We began with a 76-residue minibinder, whose three helices met a largely helical, hydrophobic patch on a peptide O-xylosyltransferase from Pseudomonadota. All the structures and binding effects you will hear about were computed rather than measured, and they may be mistaken.

The target sequence: MKKISILILTHKNIDHIYNLAQQMPDSSFYIHVDSKADITKIKKEFINVKNIFFVENRVDIKWAGFSMVQATLNLMNYALQHDESNEYFHLISGDDVFLTDLLAWNDSQIYMECKESKEHRYRMRFNAPHADTQYQRSIFGKLLTQGYKFLDKLVPTAEKFYFGSQWFSIRREQLQKILNSISIEDMDFFRKKLCPDEHFFQYLVIKNSLLANISPLGNKRFIIFDANYQRGSSPIFLTTKHLLQAKSEQYWFARKVEQKVMYEFYNIGK

The starting design: QHRPLSEEFRDELFKLMEKYLKFLLRRLEDGDDDDDEEEEEIKSQFRELKRRARAAGYSAEDFLEALLEFLQRLAQ

Structure prediction before any mutation:
Amino acid sequence: MKKISILILTHKNIDHIYNLAQQMPDSSFYIHVDSKADITKIKKEFINVKNIFFVENRVDIKWAGFSMVQATLNLMNYALQHDESNEYFHLISGDDVFLTDLLAWNDSQIYMECKESKEHRYRMRFNAPHADTQYQRSIFGKLLTQGYKFLDKLVPTAEKFYFGSQWFSIRREQLQKILNSISIEDMDFFRKKLCPDEHFFQYLVIKNSLLANISPLGNKRFIIFDANYQRGSSPIFLTTKHLLQAKSEQYWFARKVEQKVMYEFYNIGK
Amino acid sequence: QHRPLSEEFRDELFKLMEKYLKFLLRRLEDGDDDDDEEEEEIKSQFRELKRRARAAGYSAEDFLEALLEFLQRLAQ
């Protein structure tokens, strides 16, 4: 039987997953808890749930750095090795709500945002010494980032770089193909970049000639940004009205959602 | 594979880069966009310096490498 595999990156308590896992007993939930968090406390709440699995190889995740990519790779490899029947892989955060349990598909589409971006090109073109550090969001880090962004505009390149959300859905065969293609040189390249989580898997899709498989429906995640979207501002916390809209528009997940709103929304669907 | 810029071009370039970073720092601290004319003037000076370096036989990559060196030194 082909299983739905939910891959969750979280740094906090995800109590809402408890009920979802029980309502989806034929799906498997794989959780990477940030190494900074107390995993023992989180695991206690799931002691009687048979289809939730915690990744042991945990990463200390820094915002928008290579540590996020590494955590994602650890999570994906664990899920692939854990059960050969895992077929449909959905990468989400601990702040995502499920808008549907119909999370399988019959074709070879990859539900990933993947587009060429000159605006984000500076991230991949230059190495950034402040990347994957606690200083990335400081005034000094922001100044360095603006400097690199300016250099890219001043001396442009014809080289193309692809960009998209880190949250995507993919089938087993394609996931294995892209992960098997990762070289040590790929890892070394991205380790030194700003926001590699928004480029790494898009790069792998291109490397493996899978761009034609990118769905025109995007990644099926509903997200609203508070400020100018092109500036990379954090997404807003969604309301129940937003979730009902997203569901009616056939999205699979929505983020970011506070737990009280998740419970309100799930109670409506009962 | 790239040529170091002459001392004259490097000095001019680094002074201009310092000027631009000071402008950006002011904007980040104040959050004010009313300095658009100042930013465009600085960018115009960069474009002119790039043009002069190209006329002196430097590649665009030679110019870029000097700017990258400046940013890397700043980040230490």

The binder's first helix laid Tyr20 against the target's Phe150, Leu21 and Leu24 against Leu143, and Leu28 against Lys142. From the second helix, Lys43 and Phe46 also met Phe150, while Lys50 hydrogen-bonded to the backbone of the target's Leu154. The third helix presented Phe63, Leu64, Leu67, Leu68, Leu71, Leu74 and Ala75 to a surface that included the target's Phe126, Leu144, Tyr148 and Leu151.

Each round was compared with the baseline, meaning the best design up to that point.

## Round 1: position 43

We first put methionine in place of the binder's Lys43, and its predicted effect was to leave binding about as it was. The lysine had rested against the target's Phe150. Methionine did the same and also reached Lys153. Both side chains offer an aromatic ring a flexible hydrocarbon stretch, which may explain why they were interchangeable. We kept the lysine.

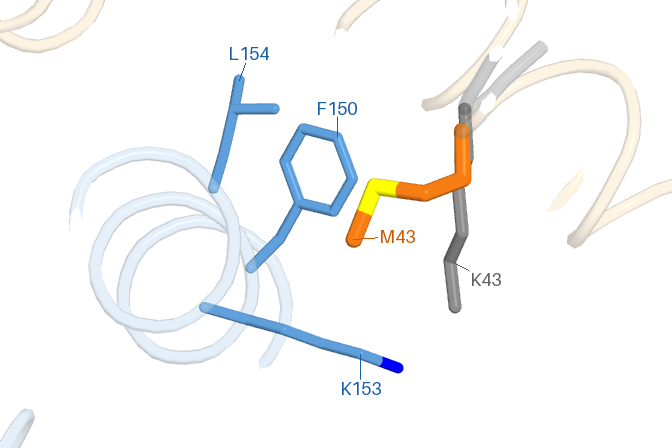
Methionine (orange) in place of the binder's Lys43 (gray), with the target's Phe150, Lys153 and Leu154 in blue. In every panel, a dashed line is a polar contact in that particular model; the text counts only contacts that most of the models share.

## Round 2: position 68

Next came isoleucine in place of Leu68, after which predicted binding improved. On the third helix, leucine had touched the target's Phe126, Tyr148 and Leu151. Isoleucine kept only Phe126, while the binder's Leu24 picked up the target's Gln146.

The contacts alone don't explain that gain. Isoleucine branches closer to the backbone, and perhaps its shape let the helices settle more comfortably. This became the baseline.

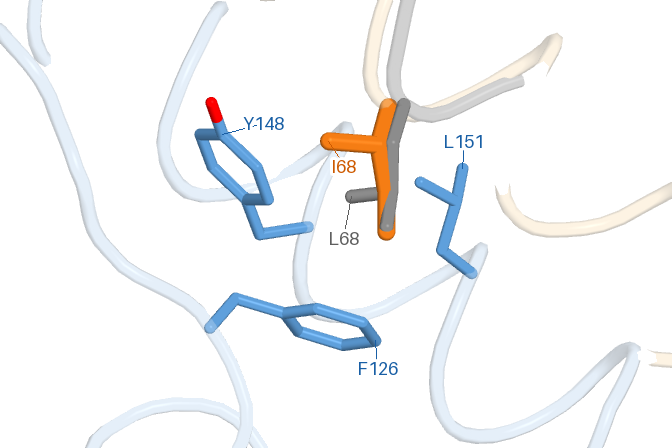
Isoleucine in place of Leu68, with the target's Phe126, Tyr148 and Leu151.

## Round 3: positions 46 and 60

This round combined methionine in place of Phe46 with valine in place of Ala60. In short, predicted binding went sharply down. Methionine still met the target's Phe150 and Leu154, as phenylalanine had, and valine pressed against Val155, which alanine had only grazed. But over on the binder's first helix, Leu21 and Leu24 both lost the target's Leu143.

Added bulk at one position, or a lost ring at the other, may have tilted the binder. We couldn't separate the two, and neither was kept.

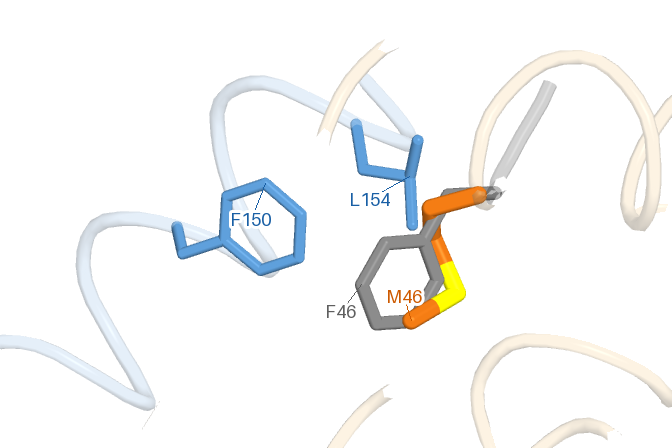
Methionine in place of Phe46, with the target's Phe150 and Leu154.

## Round 4: position 71

With valine in place of Leu71, the modelled interaction suffered badly. Leucine had nestled against the target's Gly147, Tyr148 and Leu151. The variant could not be placed on the target with confidence, so there were no new contacts to read.

Glycine has no side chain and can leave a hollow on a helix surface. Leucine plausibly reached into one that the shorter valine could not fill. The baseline stood.

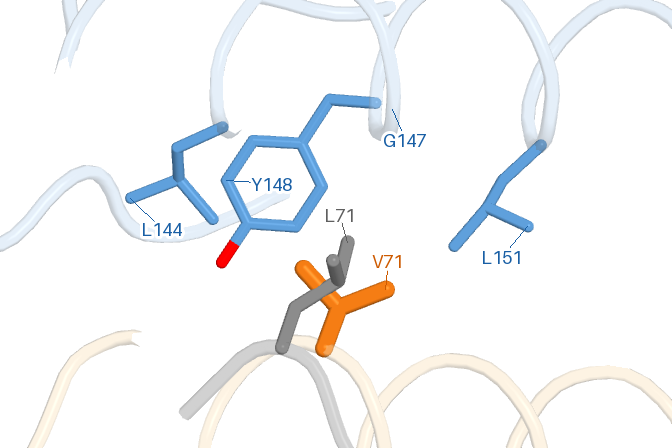
Valine in place of Leu71, with the target's Leu144, Gly147, Tyr148 and Leu151.

## Round 5: positions 25 and 67

We then had arginine in place of Leu25 together with alanine in place of Leu67, and the pair was predicted to strengthen binding. Leu25 had only skimmed the target's Ile139 and Leu143, whereas arginine lay properly against Leu143. Alanine, small as it is, preserved the contact that Leu67 had made with Leu151.

Arginine can rest its long stem on a hydrophobic residue while keeping its charge in water, and alanine may have eased crowding. Either could account for the gain. Both joined Ile68 in the new baseline.

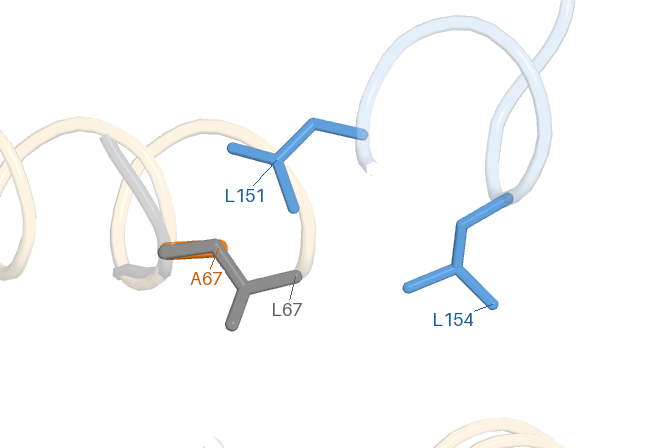
Alanine in place of Leu67, with the target's Leu151 and Leu154.

## Round 6: positions 64 and 71

After phenylalanine in place of Leu64 and serine in place of Leu71, predicted binding was greatly reduced. Leu64 had sat among the target's Phe126, Leu151 and Val155, and Leu71 against Gly147, Tyr148 and Leu151. The variant found no reliable arrangement on the target.

Serine is small and polar, so it probably served that greasy spot poorly, though the larger ring at 64 may have contributed too. We dropped both.

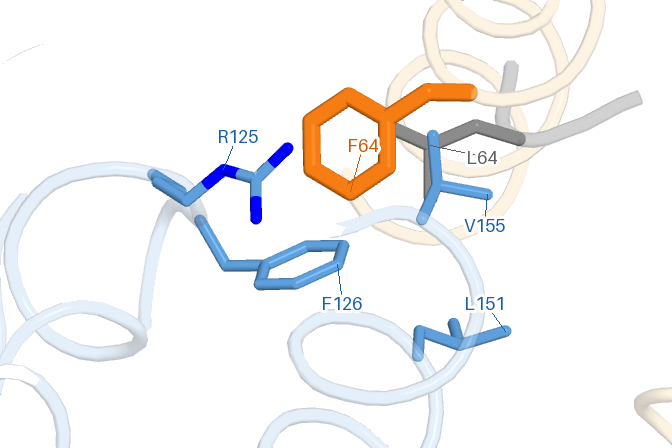
Phenylalanine in place of Leu64, with the target's Arg125, Phe126, Leu151 and Val155.

## Round 7: position 46

For leucine in place of Phe46, the prediction moved neither clearly up nor down. Leucine held on to the target's Phe150 but gave up Leu154, and the binder's Lys50 now leaned against that residue, perhaps compensating. So an aromatic ring seemed dispensable here, at least on this baseline. Phenylalanine stayed.

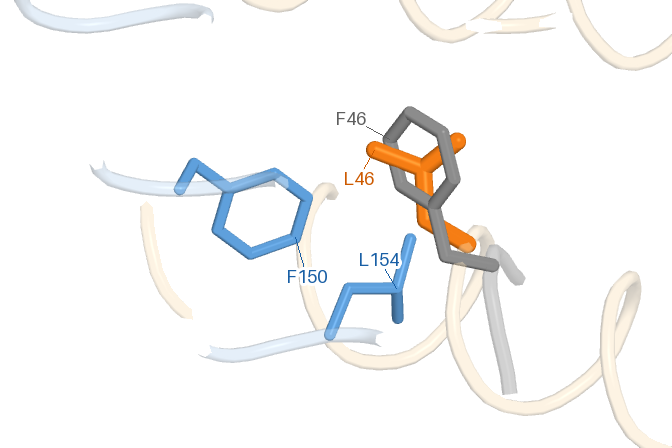
Leucine in place of Phe46, with the target's Phe150 and Leu154.

## Round 8: position 28

With isoleucine in place of Leu28, the computed interaction was essentially unaffected. In the baseline, this first-helix leucine now lay against the target's Leu143, and isoleucine did likewise. The two are equal in size and similarly hydrophobic, and this spot apparently accepted either shape. We retained leucine.

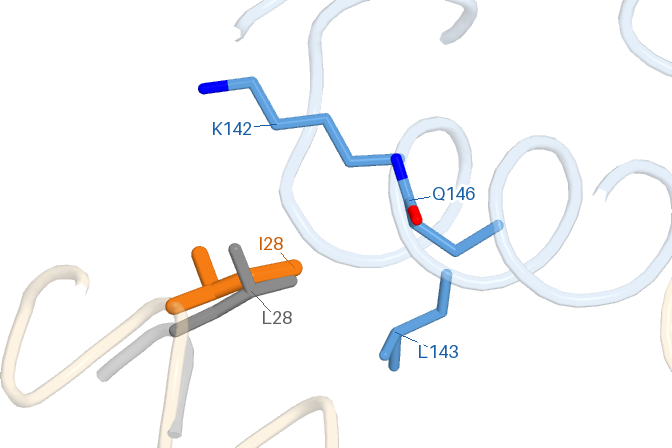
Isoleucine in place of Leu28, with the target's Lys142, Leu143 and Gln146.

## Round 9: position 71

Valine in place of Leu71 came up again, now alongside Arg25 and Ala67, and it was predicted to weaken binding severely. This time we had contacts to inspect. Valine retained the target's Tyr148 but lost Gly147 and Leu151, and a new contact between the binder's Glu29 and the target's Ile139 did not make up for it.

That supported the idea that this position needed leucine's reach as well as its hydrophobicity. The baseline was unchanged.

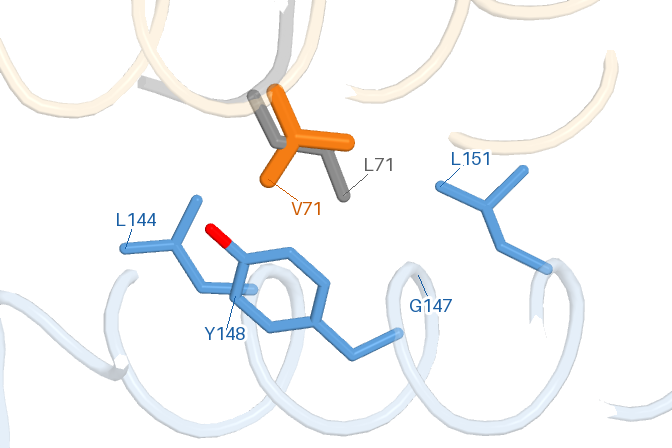
Valine in place of Leu71, with the target's Leu144, Gly147, Tyr148 and Leu151.

## Round 10: positions 21 and 71

Here histidine in place of Leu21 accompanied valine in place of Leu71. Modelled binding afterwards was much reduced. Histidine, like the baseline's leucine, merely brushed the target's Leu143. Valine met Leu144 and Tyr148, again missing Gly147 and Leu151.

Elsewhere, the binder's Met17 came away from Leu151, while its Glu29 and Lys50 settled against Ile139 and Leu154 respectively. Since valine alone had caused a large drop, it was the likely culprit. Neither mutation went forward.

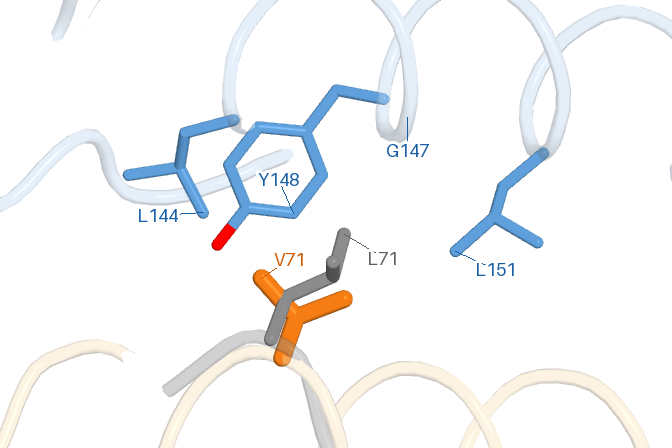
Valine in place of Leu71, drawn with the target's Leu144, Gly147, Tyr148 and Leu151.

## Round 11: position 27

With valine in place of Arg27, the upshot was no real change in predicted binding. Neither side chain made lasting contact with the target from this spot on the first helix, which is presumably why losing a positive charge mattered so little. Arginine remained.

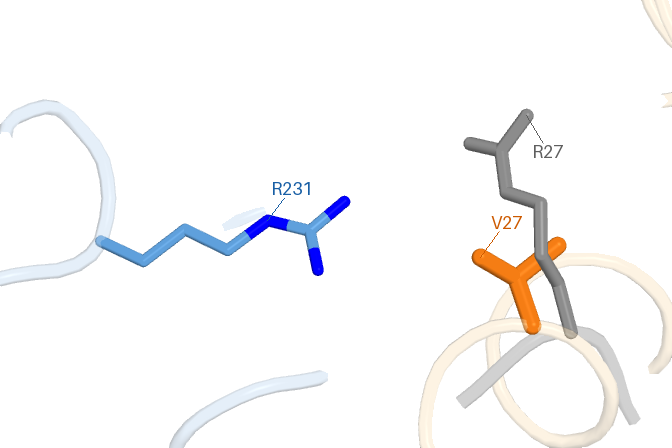
Valine in place of Arg27, with the target's Arg231.

## Round 12: position 72

Glutamate in place of Gln72 left the modelled interaction much the same. Both residues only grazed the target's Tyr148, so the added negative charge probably stayed out in solvent. The binder's Glu29 gained a contact with Ile139, and its Ala75 with Leu144, without evident benefit. We kept glutamine.

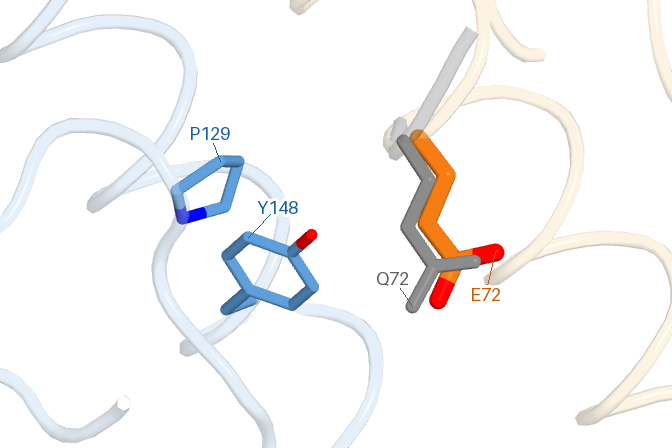
Glutamate in place of Gln72, with the target's Pro129 and Tyr148.

## Round 13: positions 11 and 72

Alanine in place of Asp11, combined with glutamate in place of Gln72, was expected to leave binding roughly where it was. Position 11, on the first helix, had no consistent contact with the target before or after, and position 72 again just skimmed Tyr148. Both charge changes seemed too peripheral to matter, and neither was adopted.

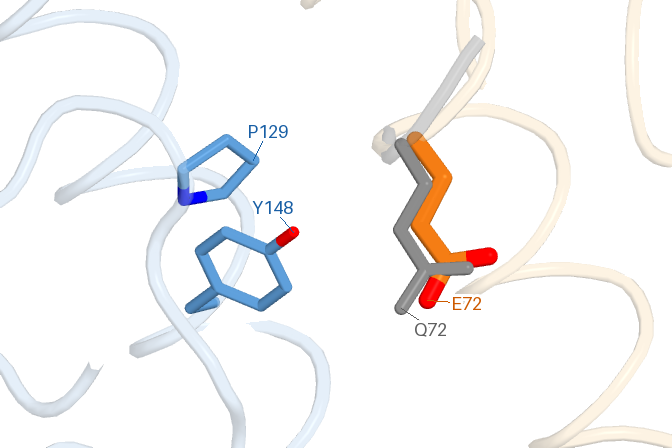
Glutamate in place of Gln72, drawn with the target's Pro129 and Tyr148.

## Round 14: position 21

After histidine in place of Leu21, this time by itself, predicted binding was about unchanged. Histidine sat more fully against the target's Leu143 than leucine had, and the binder's Leu28 gained Ile139. This marginal position apparently tolerated a more polar ring, which pointed further to valine as the cause in round 10. Leucine stayed.

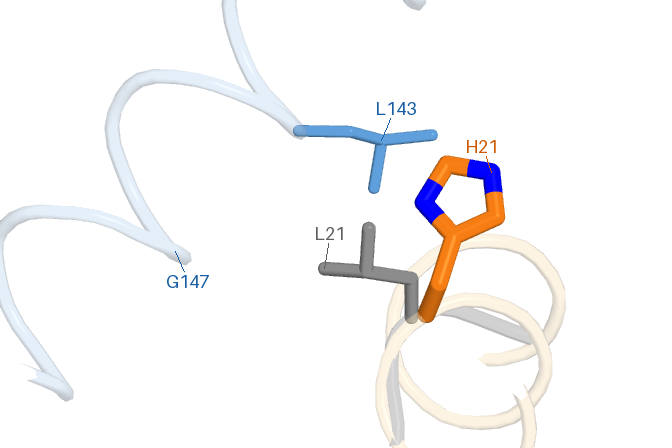
Histidine in place of Leu21, with the target's Leu143 and Gly147.

## Round 15: positions 20 and 64

Now take methionine in place of Tyr20 with tyrosine in place of Leu64. Predicted binding fell steeply. Methionine preserved the contact with the target's Phe150. The new tyrosine kept Phe126 and Val155 and both touched and hydrogen-bonded to Arg125, but it lost Leu151.

The binder's Leu24 gained Phe150, and its Leu28 gained Ile139 and Gln146, yet Lys50 lost its hydrogen bond to the target's backbone. A bulky ring at 64 may have displaced the binder, although losing the ring at 20 could also have been costly. Both were discarded.

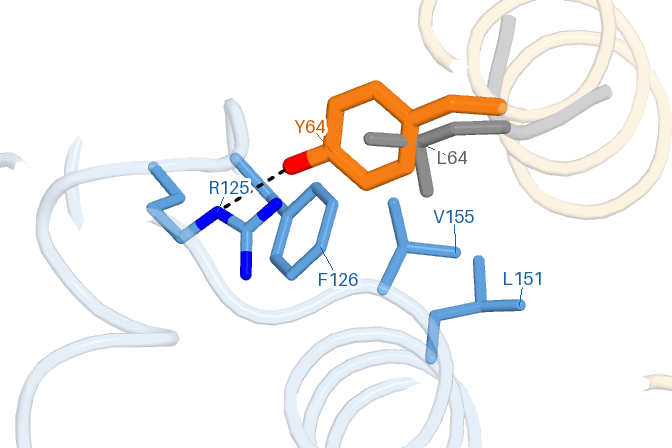
Tyrosine in place of Leu64, with the target's Arg125, Phe126, Leu151 and Val155.

## The resulting design

The best design overall was the baseline from round 5, with arginine in place of Leu25, alanine in place of Leu67 and isoleucine in place of Leu68. It was predicted to bind better than the start, with a confidently modelled interface.

Its sequence: QHRPLSEEFRDELFKLMEKYLKFLRRRLEDGDDDDDEEEEEIKSQFRELKRRARAAGYSAEDFLEAAIEFLQRLAQ

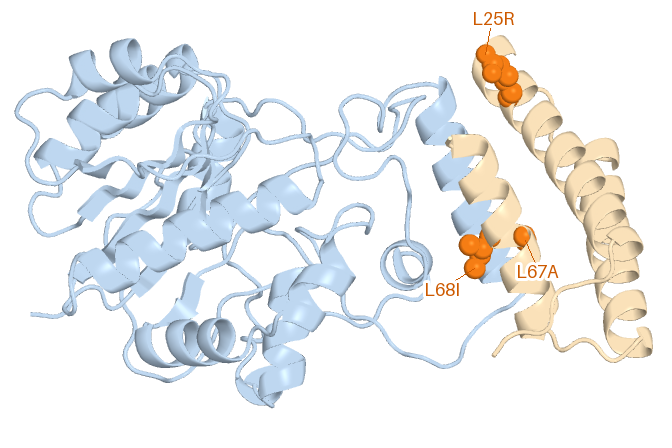
The whole final complex, with the target pale blue, the binder pale orange and the side chains that differ from the start as orange spheres.

So what did this target want? The predictions favored a hydrophobic third helix on the binder, above all leucine at 71, spanning the target's Gly147, Tyr148 and Leu151. They also favored isoleucine at 68 against Phe126, and alanine at 67 paired with arginine at 25. Leucine at 64 was the safer choice, since both aromatic replacements fared badly, though neither was tried alone.

Around that core, the binder's Tyr20, Lys43 and Phe46 covered the target's Phe150, Leu28 met Leu143, and Lys50 hydrogen-bonded to the backbone of Leu154. Positions 21, 28, 43 and 46 each accepted another side chain with some nonpolar surface, and charge changes at 11, 27 and 72 made little difference.

The predictions argued against shortening the side chain at 71, and against combining methionine at 46 with valine at 60. Above any gain in contacts at the edges, they favored a well-fitted hydrophobic center.